# Designing a minibinder for a charged face of toxin YhaV

How does a small protein grip a surface crowded with positive charge? This site on the bacterial toxin YhaV mixes arginines and lysines with leucines and aromatic rings, so a binder must accommodate both water-loving and greasy groups at close quarters.

Target sequence: MRPAPLTVRNGWKLYAHPAFSQRLEVLIGTAEALEKRRPQSYRDHPSAKLLKRTLDLILVEIPRDPNAAEFQLGNTLGPAYRHWRRAKFLGRFRLFFRFSSTHKAIVYAWVNDETTLRKEGSQSDPYAVFIRRLQTGNPPDHWDVLLREADAADFNDGD

Starting binder sequence: METEEQRLDREEDEAYDAAALELFKTRPAFRRRYLEGGGYDPDNPEALAEIASANRQTAGLYLTSEEERELNRRKAAALARIRQ

Predicted structure:
């Protein structure tokens, strides 16, 4: 009946869409493997830093005010997508999300990864990649579908 | 074609890249971590030239907290020059 958020922060219900949570699960698994191998130094590893900064964004910084000017995109994704928000971190990383004041909910939808930044030697444009993902429906653009898909993903872990 | 929001974001990226390049040139410990993280031999002089032209996008992964504060100061200065 009710969506099952990851948690609640500053009154905001927090959800992770599978497009985001799949990347987050990889980061968590990498950090856990590093911790087991090097428990006293793993926090210095770039993957652990990326995870920590991602978690700071989604659990602390964005829930402080998801409508803050620093997250606003204007027409960056095109005029149809002005309701999307983006957080910049670690220079060239971008994390995309939406929120609804009516539902008091935030859905984290996608973050680019280091493979598009490193291996090809070219700048991958995370905005172009995210536009393409929206056009193919993953994540979906419509709020109700986005939230419903985020809620369904929680069942996979809870079952 | 480029909107104002796209231009402002590009200018921030340019300022970030300039600041990261300055730290790469002036901070040997950061430079070593960055080169090793990218799979480069940090003692190979050609690695310096290659990095100056590419891969600054991941610089943030290799900065300490103190280095990140310095980068942000340099970024602010570079951004001011771009936007004069």
């Amino acid at each position: 009946m009710r969506p099952a958020p990851l948690t609640v922060r500053n009154g905001w219900k927090l959800y992770a869409h599978p497009a985001f949570s799949q990347r987050l699960e990889v980061l968590i698994g990498t950090a856990e493997a590093l911790e087991k191998r090097r428990p006293q130094s793993y926090r210095d590893h770039p993957s652990a830093k990326l995870l920590k900064r991602t978690l700071d964004l989604i659990l602390v910084e964005i829930p402080r005010d998801p409508n803050a000017a620093e997250f606003q995109l204007g027409n960056t994704l095109g005029p149809a997508y002005r309701h999307w928000r983006r957080a910049k971190f670690l220079g060239r990383f971008r994390l995309f999300f939406r929120f609804s004041s009516t539902h008091k909910a935030i859905v984290y939808a996608w973050v680019n990864d280091e493979t598009t930044l490193r291996k090809e030697g070219s700048q991958s444009d995370p905005y172009a990649v995210f536009i393409r993902r929206l056009q193919t429906g993953n994540p979906p653009d419509h709020w109700d579908v986005l939230l419903r898909e985020a809620d369904a993903a929680d069942f996979n872990d809870g079952d | 074609m480029e909107t104002e929001e796209q231009r402002l974001d590009r200018e921030e990226d340019e300022a970030y890249d300039a600041a990261a390049l300055e730290l790469f040139k002036t901070r040997p410990a950061f430079r070593r971590r960055y080169l090793e993280g990218g799979g480069y031999d940090p003692d190979n002089p050609e690695a310096l030239a290659e990095i100056a032209s590419a891969n600054r996008q991941t610089a943030g992964l290799y900065l300490t907290s103190e280095e990140e504060r310095e980068l942000n100061r340099r970024k602010a200065a570079a951004l001011a020059r771009i936007r004069q």

Every verdict on binding here comes from a prediction, with structures and outcomes alike computed rather than measured. Each trial edits the parent, meaning the best binder so far, and its edits are dropped unless they improve on it. Residues belong to the binder unless marked as the target's.

## Ser53Glu

What does an added acid in helix 3 do? Ser53Glu is expected to reduce affinity sharply. Ser53 has no lasting contact with the target, and the variant cannot be placed reliably, so contacts do not explain the loss.

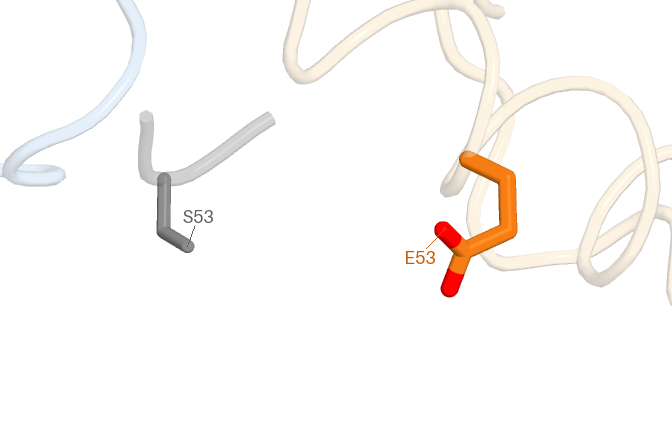
Ser53Glu, overlaid on the parent's pose, has the old side chain in gray and the new in orange, with no target residue (blue in other close-ups) near enough to draw. Dashes in these pictures mark polar contacts in a single prediction; the text counts only contacts that most of the models share.

## Tyr16Ser + Gln57Val

How do smaller side chains fare in helix 1 and the loop after helix 3? The modelled interaction gets weaker. In the parent, Tyr16 rests against target Leu90 and Gly91, and Gln57 against target Arg92 and Leu117. Shorter replacements may cover less surface, though their placement is uncertain.

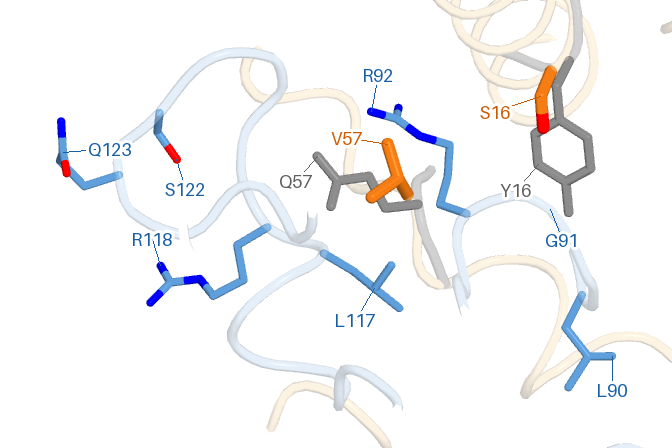
Tyr16Ser + Gln57Val, with target residues including Leu90, Gly91, Arg92 and Leu117.

## Arg56Leu + Ala59Val

Does it matter if helix 3 and the following loop become greasier? The pair is predicted to be neutral, and the parent stays. Neither position steadily engages the target before or after.

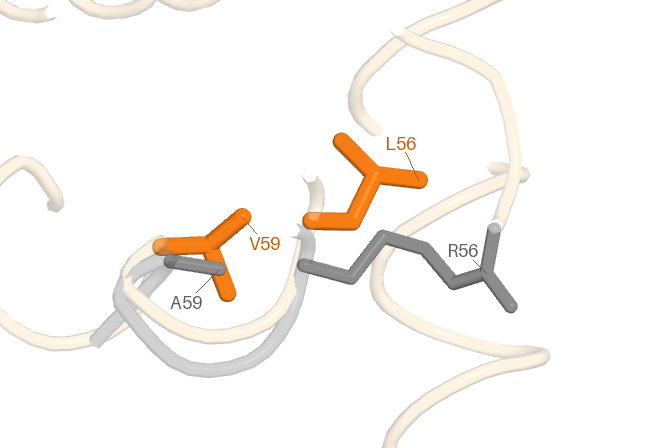
Arg56Leu + Ala59Val, with no target residue close enough to draw.

## Asp9Glu + Gln57Met

What about a longer acid in helix 1 and a methionine in the loop? These edits are predicted to be tolerated, without gain. Glu9 keeps the contacts with target Arg94 and Tyr127 but trades a salt bridge to target Lys88 for one to Arg86. Position 57 moves from target Arg92 and Leu117 to Lys119, while Gln6 leaves target Thr76. The exchanges may roughly cancel.

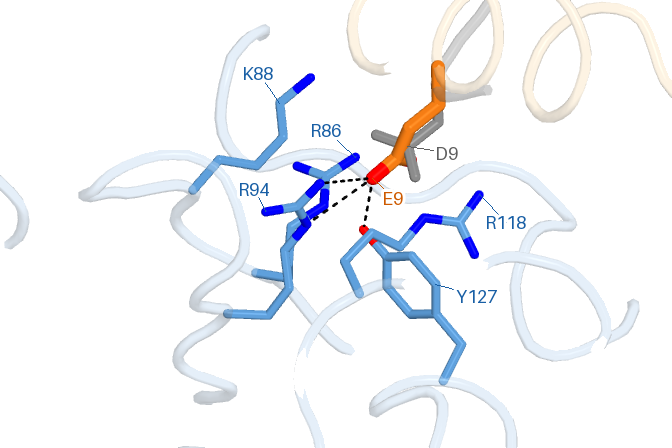
Asp9Glu among target Arg86, Lys88, Arg94, Arg118 and Tyr127.

## Leu61Phe

Can an aromatic ring replace the loop's leucine? Leu61Phe is predicted to be severely damaging. Leu61 nestles against target Leu50 and Phe93. The variant has no dependable pose, but a broad, rigid ring may fit this hydrophobic patch poorly.

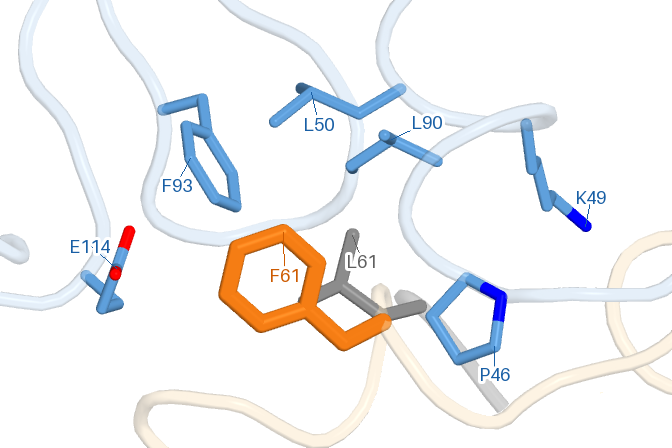
Leu61Phe near target residues including Pro46, Leu50 and Phe93.

## Asp13Gln + Tyr62Glu

What if helix 1 loses an acid and the loop gains one? Expected affinity falls steeply, and the binding geometry becomes uncertain. Asp13 forms salt bridges with target Arg92 and Arg94, and the Tyr62 ring lies on target Pro46. Glutamate is a poor substitute for ring packing, but either edit could contribute.

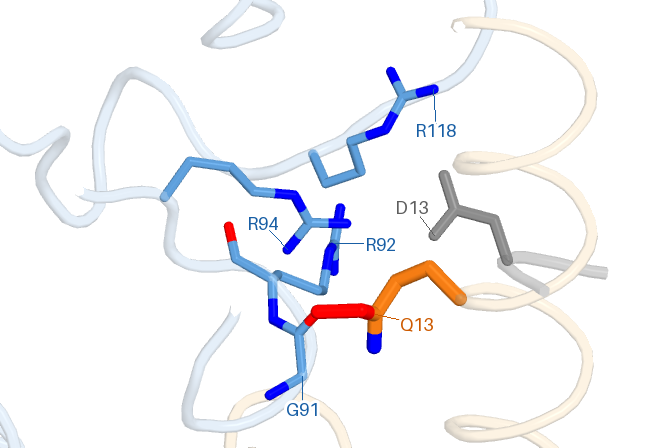
Asp13Gln beside target Gly91, Arg92, Arg94 and Arg118.

## Thr58Lys + Glu68Tyr

How does the binder take a lysine in the loop and a tyrosine in helix 4? The combination is predicted to be highly deleterious. Thr58 touches target Leu117, and Glu68 pairs with target Arg53. The new contacts are unresolved, but both edits make the binder less negative, which may suit this basic site badly.

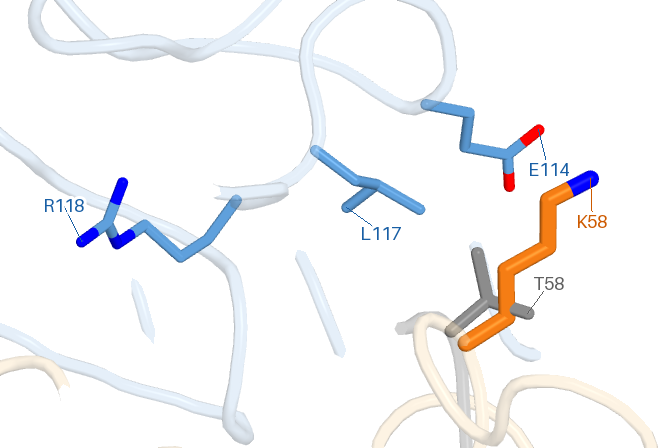
Thr58Lys beside target Glu114, Leu117 and Arg118.

## Asp9Glu + Glu68Ala

What follows from lengthening one acid and removing another? The pair is expected to reduce affinity, and yields no trustworthy pose. Alanine cannot keep the salt bridge from Glu68 to target Arg53. That is a plausible cause, since Asp9Glu is tolerated alongside Gln57Met, but neither edit is tested alone.

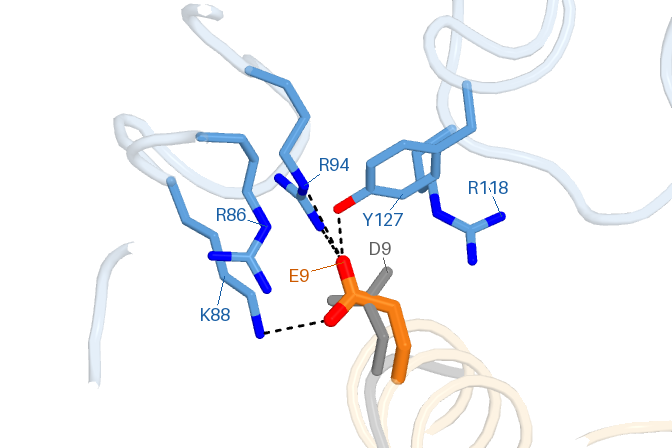
Asp9Glu with target Arg86, Lys88, Arg94, Arg118 and Tyr127.

## Gly60Ile + Leu63Gln

Does the loop accept a branched side chain and a new amide? The modelled interaction gets much weaker. Gly60 and Leu63 both make backbone hydrogen bonds to target Lys49. Isoleucine cannot adopt many conformations open to glycine, so the loop may distort, although no reliable structure confirms this or separates the edits.

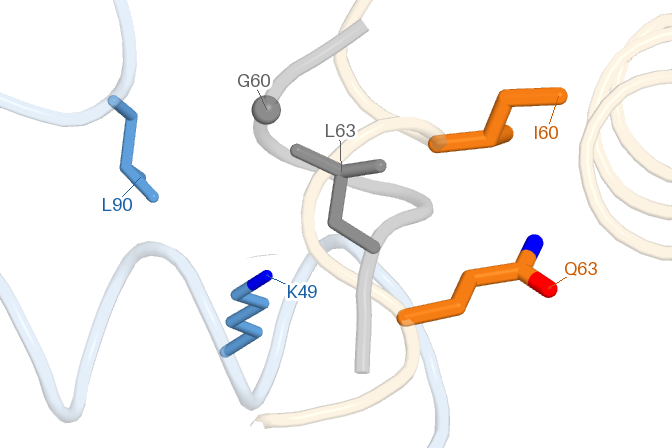
Gly60Ile + Leu63Gln overlaid on the parent's pose, with target Lys49 and Leu90.

## Asp9Leu

What does a hydrophobic side chain do at position 9? Asp9Leu is predicted to be very damaging, leaving the binder's placement in doubt. Asp9 forms salt bridges with target Lys88 and Arg94 and a hydrogen bond with target Tyr127. Leucine can make none of these, whereas glutamate retains such bonds, suggesting that the carboxylate matters.

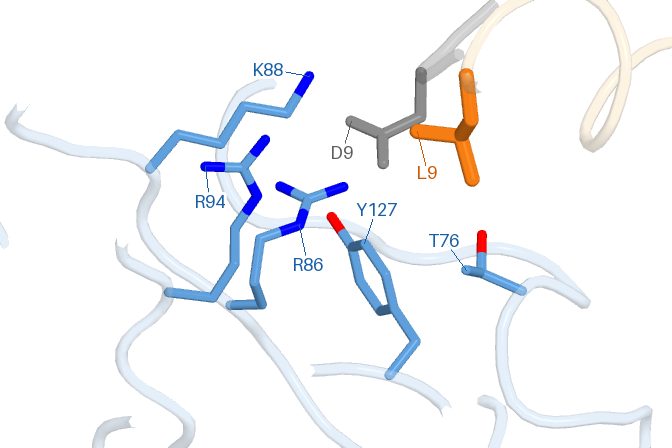
Asp9Leu among target Thr76, Arg86, Lys88, Arg94 and Tyr127.

## Gly37Glu

And an acid in place of a glycine in helix 2? Gly37Glu is expected to reduce affinity greatly. Gly37 only grazes target Arg118, and no convincing complex emerges for the variant. That slight contact does not explain the result.

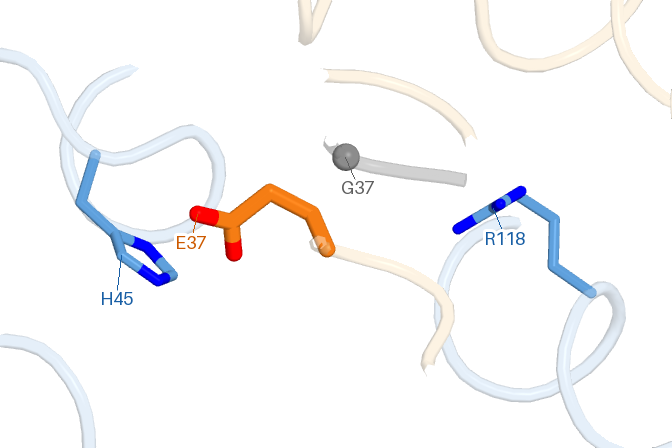
Gly37Glu near target His45 and Arg118.

## Asp13Gln + Gln57Met

What happens when these two previously tried edits meet? They are predicted to be strongly advantageous, and this design becomes the parent. Gln13 gives up the salt bridges but still lies against target Arg92 and hydrogen-bonds to target Arg94. Met57 only brushes Arg92, losing glutamine's packing there and on target Leu117, while the binder's Arg56 settles against Arg92. These contacts do not readily explain so large a gain, and neither edit can take sole credit.

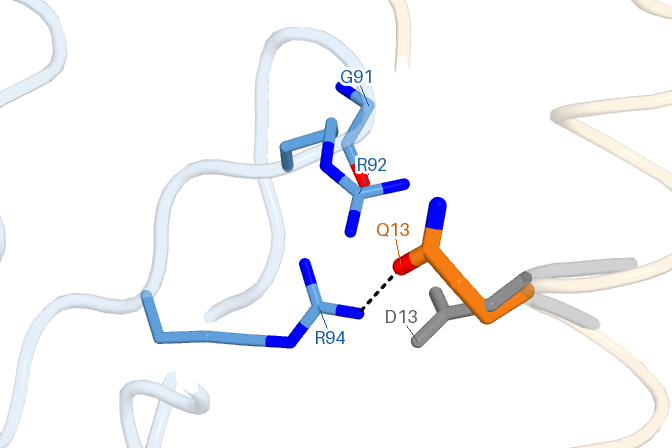
Asp13Gln beside target Gly91, Arg92 and Arg94.

## Arg56Leu

How does this helix 3 edit behave alone in the new parent? The modelled interaction gets stronger, and Leu56 is carried forward. Arg56 contacts target Arg92 and Gln123, whereas leucine has no steady partner. Gln6 loses a hydrogen bond to the backbone of target Thr76, but Met57 now packs against target Arg92, Leu117 and Lys119.

Removing a positive charge beside a target arginine may ease repulsion and let the methionine settle. That would also fit the neutral result with Ala59Val, in a parent whose Arg56 does not engage the target.

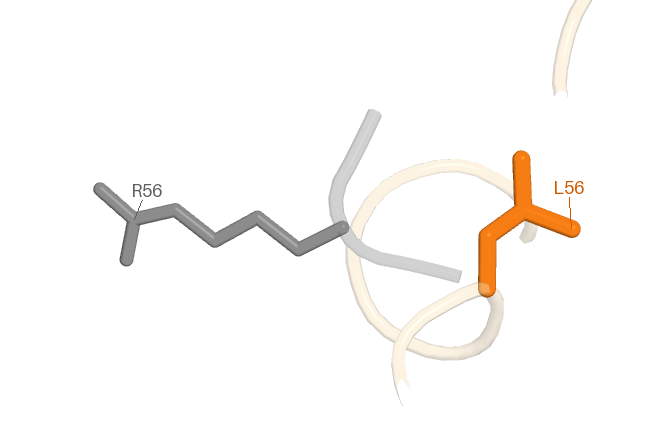
Arg56Leu, with the old binder overlaid on the new pose and no target residue near enough to draw.

## Leu61Ala

What does trimming the loop's leucine do? Leu61Ala is predicted to be strongly deleterious. Leu61 here spans target Pro46, Leu50, Phe93 and Glu114, while alanine reaches only Phe93. The binder shifts and, despite some new contacts, loses the hydrogen bonds from Asp9 to target Tyr127 and from Gln13 to target Arg94. Leucine appears to anchor the whole pose.

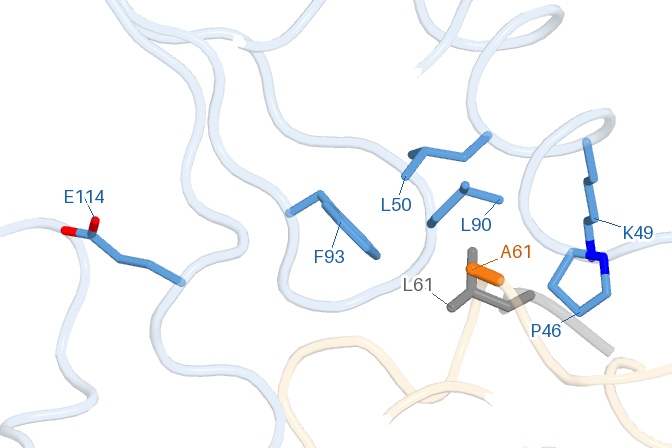
Leu61Ala with target residues including Pro46, Leu50, Phe93 and Glu114.

## Gln13Asp + Glu68Asp

What if aspartate returns to position 13 and also enters helix 4? The edits are expected to reduce affinity. Asp13 regains its salt bridges with target Arg92 and Arg94. Glu68 pairs with target Lys49 and Arg53, but the shorter Asp68 keeps only Lys49, and Met57 leaves target Lys119. Lost reach may matter, though the reversion could contribute too.

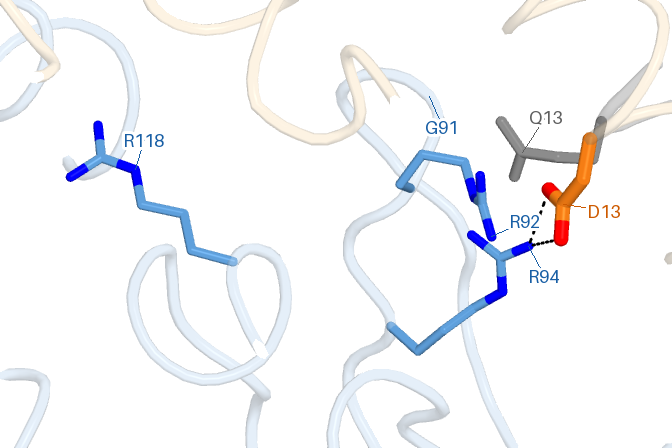
Gln13Asp beside target Gly91, Arg92, Arg94 and Arg118.

## Gln13Val

Can another uncharged residue serve at position 13? With valine, the modelled interaction gets weaker. Glutamine's packing on target Arg92 and hydrogen bond to target Arg94 give way to glancing contacts. Length and a polar tip therefore seem useful here.

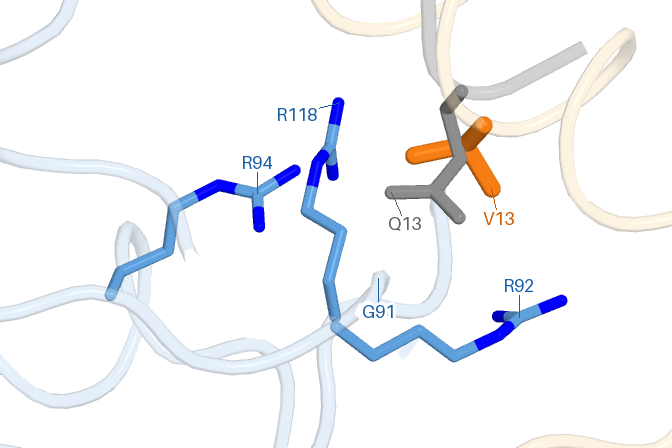
Gln13Val beside target Gly91, Arg92, Arg94 and Arg118.

## Met57Gly + Leu61Ile

What comes of removing one loop side chain and moving the branch of another? The pair is predicted to be heavily damaging. Gly57 loses target Lys119 and only skims target Arg92 and Leu117, although Asn55 now meets Arg92. Ile61 keeps target Pro46 and Phe93 but exchanges Leu50 and Glu114 for Leu90. Either change in packing could be responsible.

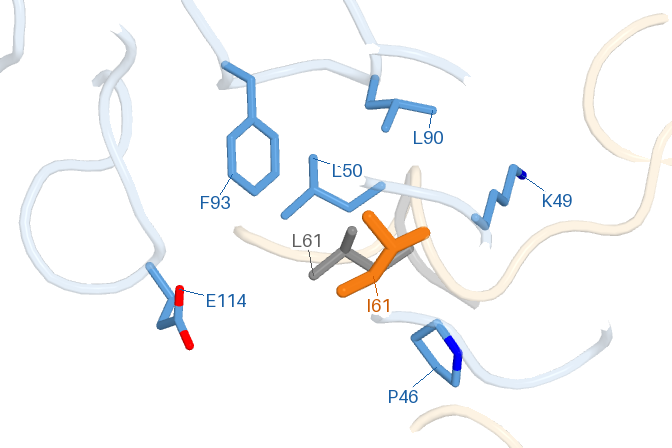
Leu61Ile among target Pro46, Lys49, Leu50, Leu90, Phe93 and Glu114.

## Asp13Gln + Arg56Leu + Gln57Met

The best design carries these three edits and is predicted to bind far better than the starting binder.

Final sequence: METEEQRLDREEQEAYDAAALELFKTRPAFRRRYLEGGGYDPDNPEALAEIASANLMTAGLYLTSEEERELNRRKAAALARIRQ

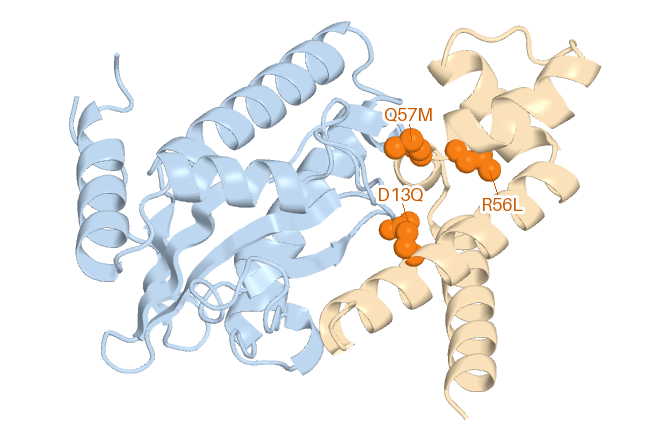
The final complex, with the target pale blue, the binder pale orange and the side chains from Asp13Gln + Arg56Leu + Gln57Met as orange spheres.

What, then, does YhaV want from a binder? The predictions favor precisely placed acids. Asp9 sits among target Arg86, Arg94, Arg118 and Tyr127, and Glu68 is long enough to reach target Lys49 and Arg53. Glu12 and Asp17, never edited, pair with target Lys88 and Arg92 respectively. Extra negative charge is no general recipe: glutamate at 37 or 53 is strongly disfavored, and the best design has a neutral, hydrogen-bonding glutamine at 13.

For packing, the predictions favor leucine at 61 on the patch around target Leu50 and Phe93, and a flexible methionine at 57 with leucine rather than arginine beside it at 56. Paired edits suggest, less firmly, keeping the rings of Tyr16 and Tyr62, along with Gly60 and Leu63, whose backbones hold target Lys49. Among the clearest changes to avoid are replacing the acid at 9 with a hydrophobic residue and making position 61 either bulkier or smaller.